Mutating an antibody Fv against a cyanobacterial DUF4760 protein

The target, a DUF4760 domain-containing protein from unclassified Leptolyngbyaceae: MKSEVTDILNFFEEMALAINSKLVDENTLRGFFRGIVLTHVEKFYPWIKRRREIANSEKVFQSITELYERWQNGDGKQI

The starting Fv: VH: EVQLQQSGAELVKAGASVKLSCPASGLNLTLDYMHWVKQRPEQGLEWIGRIDPDEGITKFDPKFQGKATITADTSSNTAYLQLSSLTSEDTAVYYCARRGIVTIDYWGQGTTLTVSS VL: DIQMTQSSSSFSVSLGDRVTITCKATEDIRNQLAWYQQKPGSAPRLLISGASNLRTGVPSRFSGSGSGKDYTLSITSLQTEDVATYYCQQYYESPPTFGGGTKLEIK

Predicted complex (target, then binder):
């Protein structure tokens, strides 16, 4: 259970880092992954909160929450 | 829909304590933090601290350590700010605010606290 | 702590102007920056998060930009309802900290 959650969150964090660093096309990935990213970040956010508290750091899983924020706004439109 | 209905204005004597309330609806207690922010006209916005209502874990700005206590009652869905040993410096508007996953995105209307001699 | 500085405390502006408000952090905050609008007698309202992400319901004449330590809020074609005080806030590290505010006043 915990290792599977960690593997999923690490995958999303690495994908988000690549997107946020502009290494991949965000619009294309948003079309495929928006719903999955939004639902999984919301589902696992209590776990992210605990990991951040243990580490005393807001930077733990920061890329995926940054991506969540951006993809929560709008219906695929970039401004 | 998030609604934060802060308690009404308070007039309190210096040296006393006060407890301000922030009943909330539409919160997700597992996702949300409740923050408290102080505003004085000349000082702008100052973050006091926050609570994770689900776990009861708090964090504070060092300037408010010993001055402020933050609690939450999950059965009433209410956050509280207690201020002790009141002085004129504590006269301000106090906001409660919800932080979702990213940042503070909803604010209560504010409670005006006036500390009299 | 990360300090946030808004270099101008107020601007005198005219309707229809383009207005640019700046905000500087003491450290790189990785675009973890919010802009709030506060009208007299009201609570702050979140306009922009993530430096450039416009919140739903905020007019498109508002935009945010910047990176690293330096961020801006822009208002094109200023309207009367835009007369307010604007605060930046970093949420990169705890404690979150606010800029001192920039008040817009009509000439």
């Amino acid at each position: 259970m915990k290792s599977e959650v960690t593997d999923i969150l690490n995958f999303f964090e690495e994908m988000a880092l690549a997107i946020n660093s502009k290494l991949v096309d965000e619009n294309t990935l948003r079309g495929f992954f928006r719903g999955i990213v939004l639902t999984h970040v919301e589902k696992f956010y209590p776990w992210i909160k605990r990991r951040r508290e243990i580490a005393n750091s807001e930077k733990v899983f920061q890329s995926i929450t940054e991506l969540y924020e951006r993809w929560q706004n709008g219906d695929g439109k970039q401004i | 829909e998030v609604q934060l209905q802060q308690s009404g204005a308070e007039l309190v004597k210096a040296g006393a304590s006060v407890k301000l309330s922030c009943p909330a609806s539409g919160l997700n207690l597992t996702l949300d933090y409740m923050h408290w922010v102080k505003q004085r006209p000349e000082q702008g916005l100052e973050w006091i601290g926050r609570i994770d209502p689900d776990e009861g874990i708090t964090k504070f700005d060092p300037k408010f350590q010993g001055k402020a206590t933050i609690t939450a009652d999950t059965s009433s869905n209410t956050a509280y700010l207690q201020l002790s040993s009141l002085t004129s410096e504590d006269t301000a508007v106090y906001y409660c605010a919800r932080r979702g996953i990213v940042t503070i995105d909803y604010w209560g209307q504010g409670t005006t606290l006036t500390v009299s001699s | 702590d990360i300090q946030m500085t808004q270099s101008s405390s107020s601007f005198s502006v005219s309707l229809g102007d383009r207005v640019t408000i700046t905000c500087k952090a003491t450290e790189d905050i990785r675009n973890q920056l919010a802009w709030y609008q506060q009208k007299p007698g009201s609570a702050p309202r979140l306009l922009i998060s993530g430096a450039s992400n416009l919140r739903t319901g905020v007019p498109s004449r508002f935009s945010g930009s910047g990176s690293g330590k330096d961020y801006t809020l822009s208002i094109t074609s200023l309207q009367t309802e835009d007369v307010a005080t604007y605060y930046c806030q970093q949420y990169y590290e705890s404690p979150p900290t606010f800029g001192g505010g920039t008040k817009l006043e009509i000439k």

The site was largely helical and rich in charge. The heavy chain covered target E42, Y45, P46, K49 and E53 and reached loop residue E58, while the light chain faced target K59, Q62, E66, E69 and R70. Numbering is sequential along each chain; antibody residues are marked heavy or light, and unmarked residues are the target's. All structures and binding effects here were computed, not measured.

1. The light L54F+Y91W variant showed greatly reduced predicted binding relative to the starting Fv. Light L54 had grazed N73, and light Y91, in CDR-L3, had hydrogen-bonded to E69. The variant could not be placed reliably, so lost bonding and added bulk were only possible causes.

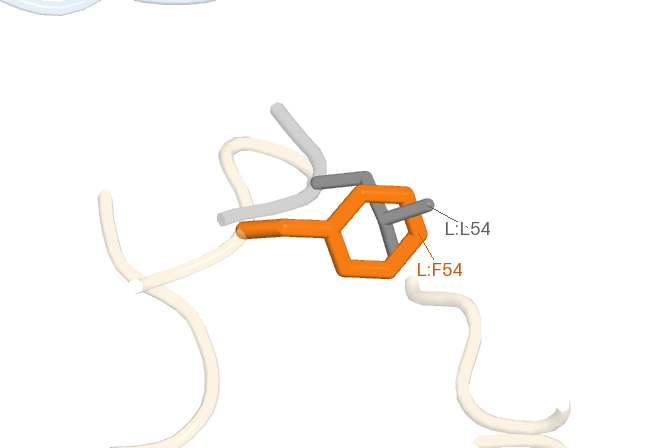
Light L54F, with no target residue near enough to draw; close-ups show old side chains gray, new ones orange and target residues blue. Each close-up shows one of several predicted models, with close polar atoms joined by dashes; the text goes by what most predictions agree on, which may be fewer bonds.

2. With heavy G100L + light S49V swapped in, the Fv was predicted to bind more weakly. Framework residue light S49 had hydrogen-bonded to E69, whereas valine could only lean against it, probably poor compensation for a carboxylate. In CDR-H3, heavy G100 had skimmed Y45 and the leucine merely skimmed Q72. Heavy L31 also lost P46.

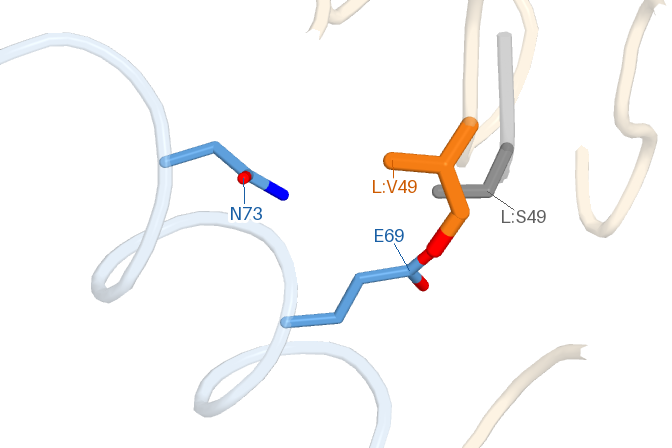
Light S49V with target E69 and N73.

3. Judged against the running best, heavy G100D+I101T sharply diminished predicted binding. Heavy I101 had nestled among V41, E42, Y45, T65 and Y68. No dependable pose emerged, but a smaller, polar threonine would plausibly fill that patch poorly, and aspartate would add negative charge to a loop facing E42 and E69.

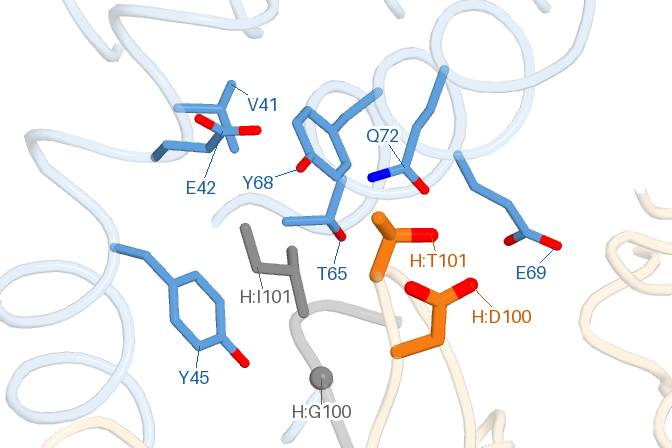
Heavy G100D+I101T laid onto the earlier design's pose, with target V41, E42, Y45, T65, Y68, E69 and Q72.

4. Given heavy L31N+P53L, binding was expected to improve, and this became the running best. In CDR-H1, heavy N31 kept the leucine's packing against Y45 and P46 and added a hydrogen bond to the E42 backbone. Heavy R99 gained a hydrogen bond to Y45. Neither residue at heavy 53 made steady contact, although removing a proline might have altered CDR-H2, so the credit could not be divided.

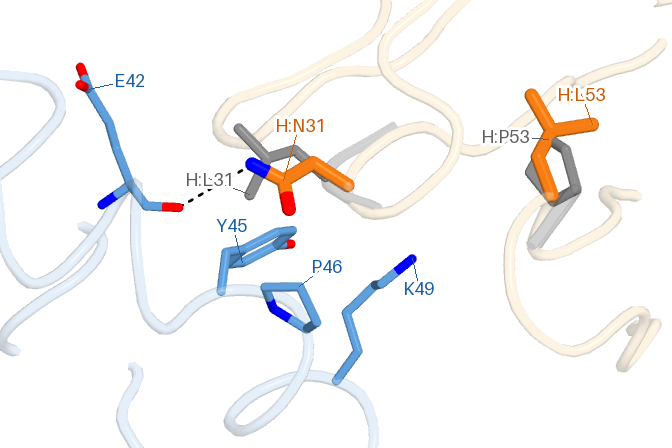
Heavy L31N+P53L with target E42, Y45, P46 and K49.

5. For light R55Y+Y91K, predicted binding deteriorated steeply. Light K91 replaced the tyrosine's hydrogen bond to E69 with a salt bridge, but light Y55 gave up the arginine's faint contact with Q72 and N73. The heavy N31–E42 and heavy R99–Y45 hydrogen bonds also went, suggesting that a local charge pair could not offset disturbance elsewhere.

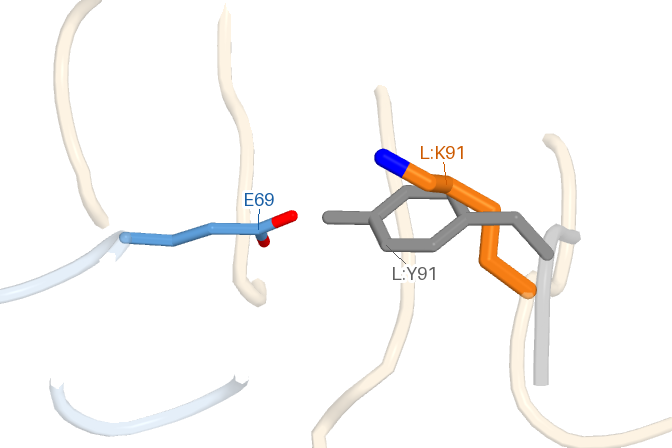
Light Y91K with target E69.

6. The light R30Y+S49Y variant showed much weaker predicted binding. Light R30, in CDR-L1, had formed a salt bridge with E66, which tyrosine cannot do, and light S49 had bonded to E69. The modelled complex was too uncertain to show which change mattered.

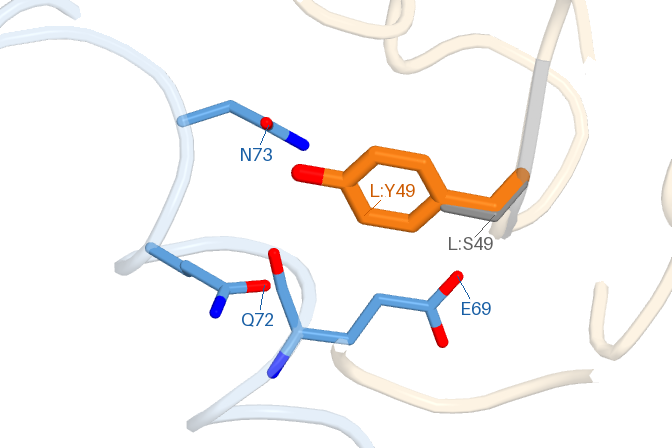
Light S49Y laid onto the earlier design's pose, with target E69, Q72 and N73.

7. Swapping in light S49Y+G50F left predicted binding about level with the running best, which was retained. Both positions lost their hydrogen bonds to E69, but light Y49 bonded to Q72 and touched I79, while light F50 lay against E66, E69 and R70. Heavy R50 gained a salt bridge to E53, and light Y92 lost Q62. Gains and losses apparently cancelled. Tolerance of tyrosine here cast suspicion on light R30Y in step 6, without isolating it.

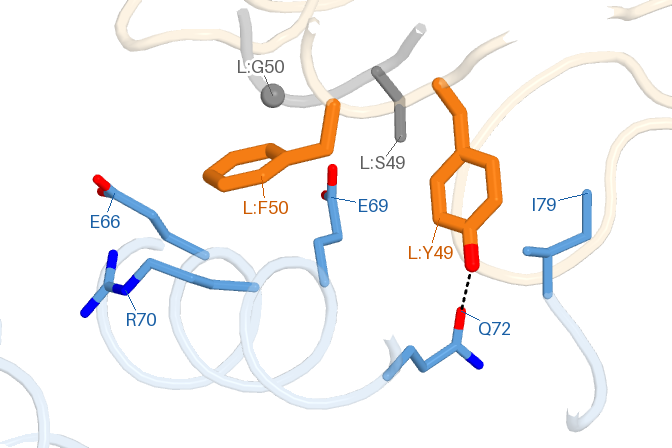
Light S49Y+G50F with target E66, E69, R70, Q72 and I79.

8. Against the running best, heavy Y33D + light G50N diminished predicted binding. Heavy D33 turned ring packing against K49 into a salt bridge, and light N50 bonded to E66 in place of glycine's backbone bond to E69. Heavy N31 took over the backbone bond to K49 from heavy T30, but the heavy R99–Y45 and light Y91–E69 bonds vanished. The new polar pairs seemed worth less than those displaced.

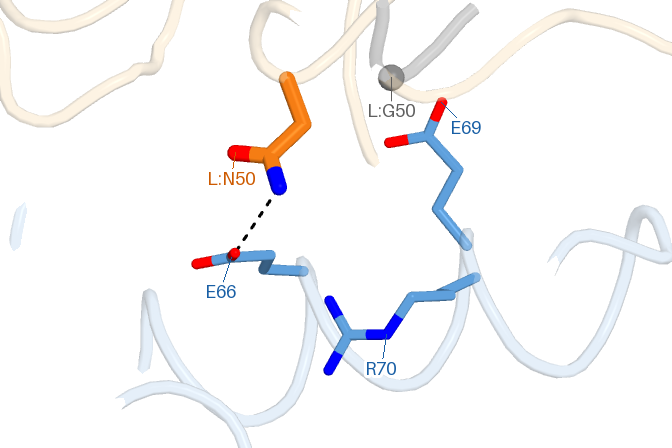
Light G50N with target E66, E69 and R70.

9. With heavy G100H + light Q32R, better binding was expected, and the pair was carried forward. Where glycine had only skimmed Y45, heavy H100 hydrogen-bonded to E42 and Y68. Light R32 kept the glutamine's packing against Q62, added a hydrogen bond to it, and reached acidic E66. Heavy Y33 gained Y45 and heavy V102 gained T65, though light G50 and light Y91 lost their bonds to E69. Both longer side chains could donate hydrogen bonds, which probably suited this oxygen-rich surface.

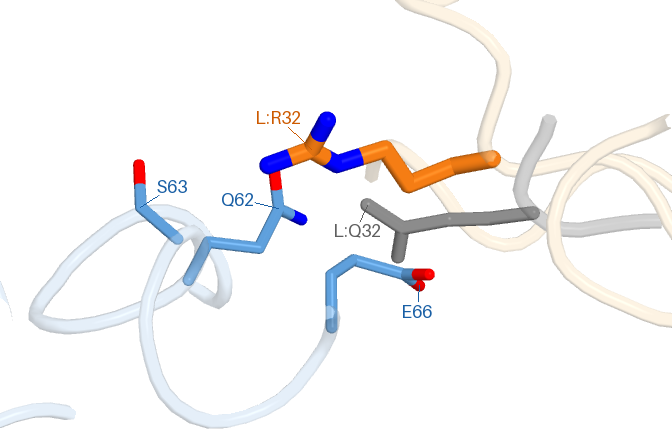
Light Q32R with target Q62, S63 and E66.

10. For heavy N31L + light Y91R, predicted binding improved, giving a new running best. Light Y91, by then bonded to E66, became an arginine salt-bridged to E69. Heavy 31 reverted to leucine, giving up its hydrogen bonds to E42 but packing against E42 and Y45. Heavy R50 gained a salt bridge to E58, while the heavy H100–E42 and light S49–E69 bonds went. Charge pairing at light 91 may have helped, but lysine had made the same bridge in step 5, with a different partner mutation and background, so the bridge alone guaranteed nothing.

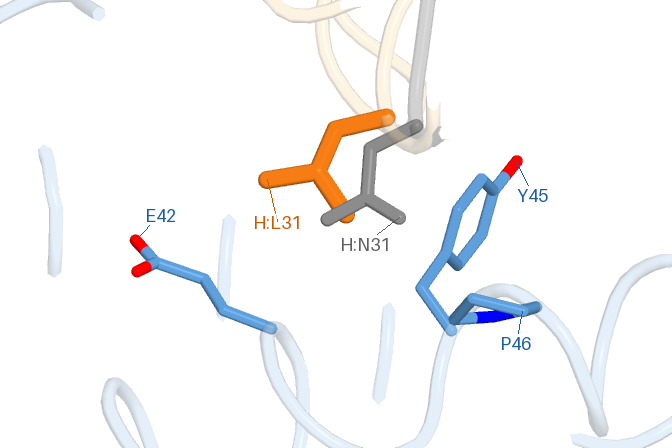
Heavy N31L with target E42, Y45 and P46.

11. The heavy Y33L + light E93N variant showed essentially unchanged predicted binding and was not kept. Heavy Y33 had bonded to Y45 and rested against both Y45 and K49; leucine hardly reached either. Light N93 reduced a salt bridge with target K59 to a hydrogen bond. The contacts did not explain why these losses cost so little.

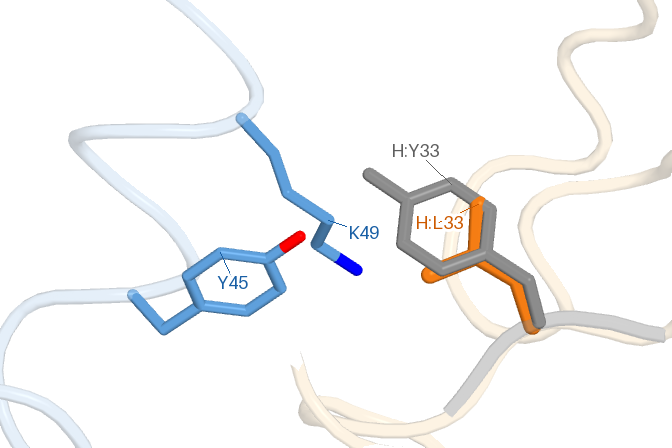
Heavy Y33L with target Y45 and K49.

12. With light G50F+L54I swapped in, the Fv was predicted to bind far more weakly. Light G50 had only brushed E69; phenylalanine pressed against E66, and light I54 preserved the backbone bond to N73. Heavy H100 gained a bond to Q72, but the heavy R99–Y45 and heavy K59–N56 bonds broke, and light S49 left E69. Since light F50 had been tolerated in step 7, either the changed surroundings or the isoleucine was probably responsible.

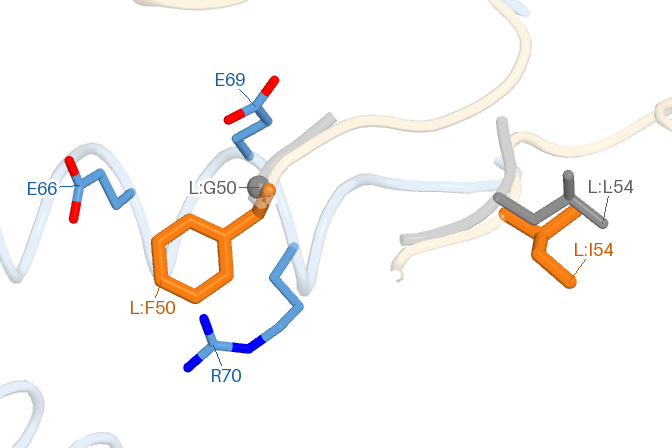
Light G50F+L54I with target E66, E69 and R70.

13. Compared with the running best, heavy T30S+D54E made no real difference to predicted binding and was set aside. Heavy 30 bonded to K49 through its backbone, which serine preserved. The longer heavy E54 turned a marginal contact with K49 into a salt bridge, perhaps redundant because heavy D52 already paired with that lysine.

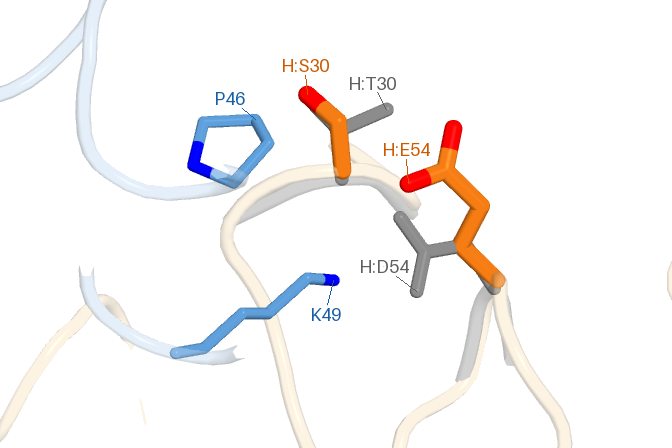
Heavy T30S+D54E with target P46 and K49.

14. Given heavy L31G+E55R, binding was expected to fall markedly. Glycine lost the leucine's packing against E42 and Y45, and heavy Y33 and heavy R99 both lost their bonds to Y45. Heavy E55 had lacked a steady partner, but arginine there lay against target R50, like charge beside like. Lost packing and repulsion were both plausible causes, and new heavy T103 contacts with Y68 and Q72 did not compensate.

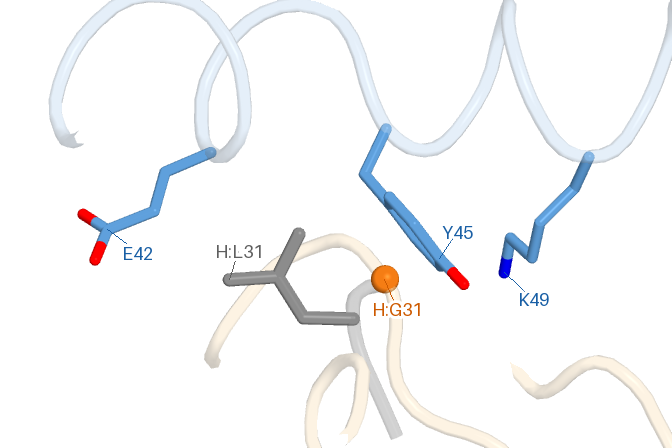
Heavy L31G with target E42, Y45 and K49.

15. For heavy L29P + light Y92K, predicted binding stayed about the same, and so did the running best. Heavy 29 only grazed K49 with either side chain. Light Y92 had lain against target K59 and Q62, with a backbone bond to Q62, whereas lysine found no steady partner. The salt bridge from light E93 to target K59 went too, suggesting that this edge contributed little.

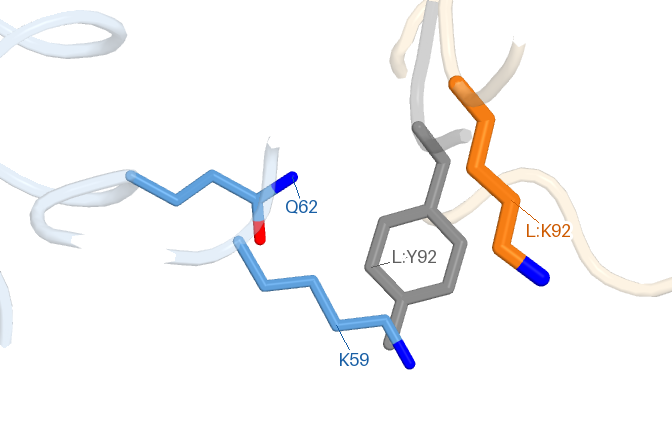
Light Y92K with target K59 and Q62.

16. The light G50N+L54Q variant showed a large drop in predicted binding. Light N50 made only glancing contacts with E66, E69 and R70, and light Q54 kept the backbone bond to N73. E69 changed partners, losing heavy T103 and gaining light S49, light N53 and light R55, while heavy Y33 lost its bond to Y45. Light L54 may have supported the shape of CDR-L2, although it was never mutated alone.

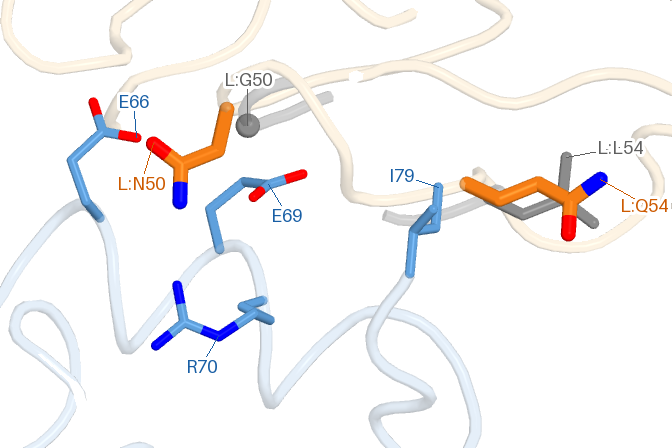
Light G50N+L54Q with target E66, E69, R70 and I79.

17. Swapping in heavy R50K+R99I gave a much weaker predicted binder. Heavy K50 kept the salt bridge to E58, making heavy R99I the likelier cause. That arginine had bonded to Y45 and paired with E58, despite sitting near R52; isoleucine made no lasting contact. Heavy Y33 shifted from Y45 to E53, and heavy D52 came close to that same acid.

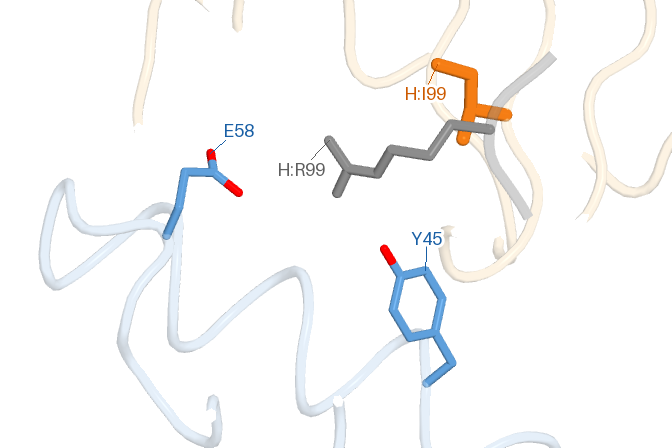
Heavy R99I with target Y45 and E58.

18. Measured against the running best by prediction, heavy Y33N+D52G greatly diminished binding. The tyrosine's contacts with Y45 and K49 and the aspartate's salt bridge to K49 gave way to faint touches on the lysine. Heavy E55 picked up the bridge, but the heavy T30–K49, heavy R99–Y45 and heavy K59–N56 bonds went. Shrinking both neighbors probably left K49 poorly seated, where step 11 had spared the aspartate.

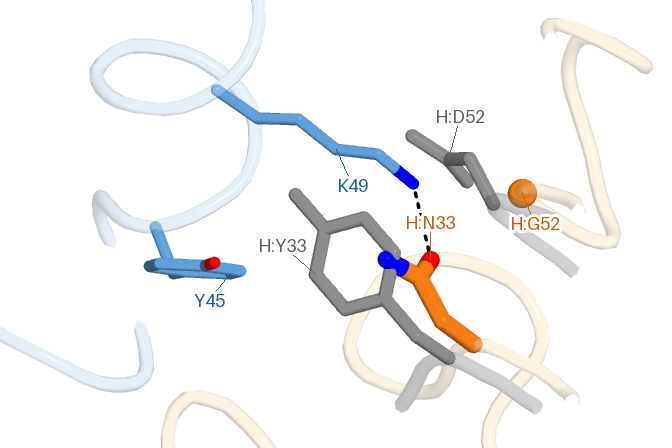
Heavy Y33N+D52G with target Y45 and K49.

The best design overall came from step 10 and carried heavy P53L+G100H and light Q32R+Y91R. Its modelled interface was confident, and its predicted binding far better than the starting Fv's.

The final Fv: VH: EVQLQQSGAELVKAGASVKLSCPASGLNLTLDYMHWVKQRPEQGLEWIGRIDLDEGITKFDPKFQGKATITADTSSNTAYLQLSSLTSEDTAVYYCARRHIVTIDYWGQGTTLTVSS VL: DIQMTQSSSSFSVSLGDRVTITCKATEDIRNRLAWYQQKPGSAPRLLISGASNLRTGVPSRFSGSGSGKDYTLSITSLQTEDVATYYCQQRYESPPTFGGGTKLEIK

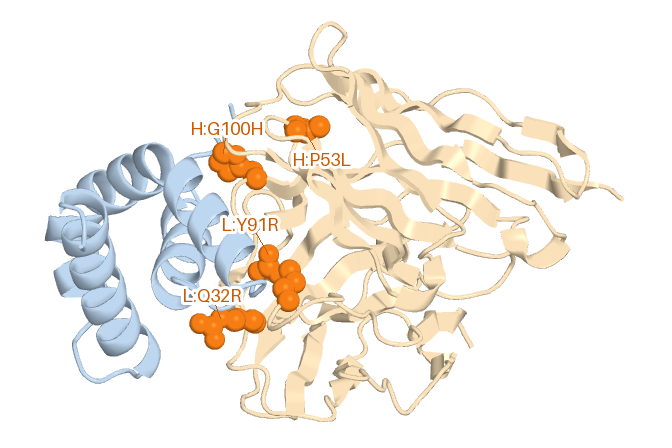
The final complex, target pale blue and binder pale orange, with side chains that differ from the start as orange spheres.

Since mutations always came in pairs, each preference remained an inference. The predictions favored a well-enclosed Y45, with hydrophobic heavy I101 among Y45, T65 and Y68, leucine or asparagine at heavy 31, and heavy R99 linking Y45 to E58. Every variant that lost that arginine's bond to Y45 was predicted to bind worse. Nearby, they favored histidine at heavy 100 against Y68, an acid at heavy 52 for K49, and a sizeable side chain, tyrosine or leucine, at heavy 33. Acidic E66 and E69 were best met by arginines at light 32 and 91, with light R30, G50 and L54 retained. Heavy 29, 30 and 54 and light 92 and 93 appeared tolerant.

The predictions argued against shrinking the side chains around Y45 and K49, making CDR-H3 more acidic, placing positive charge beside target R50, or replacing light L54. A new salt bridge or hydrogen bond was not enough when it came at the expense of the contacts around Y45.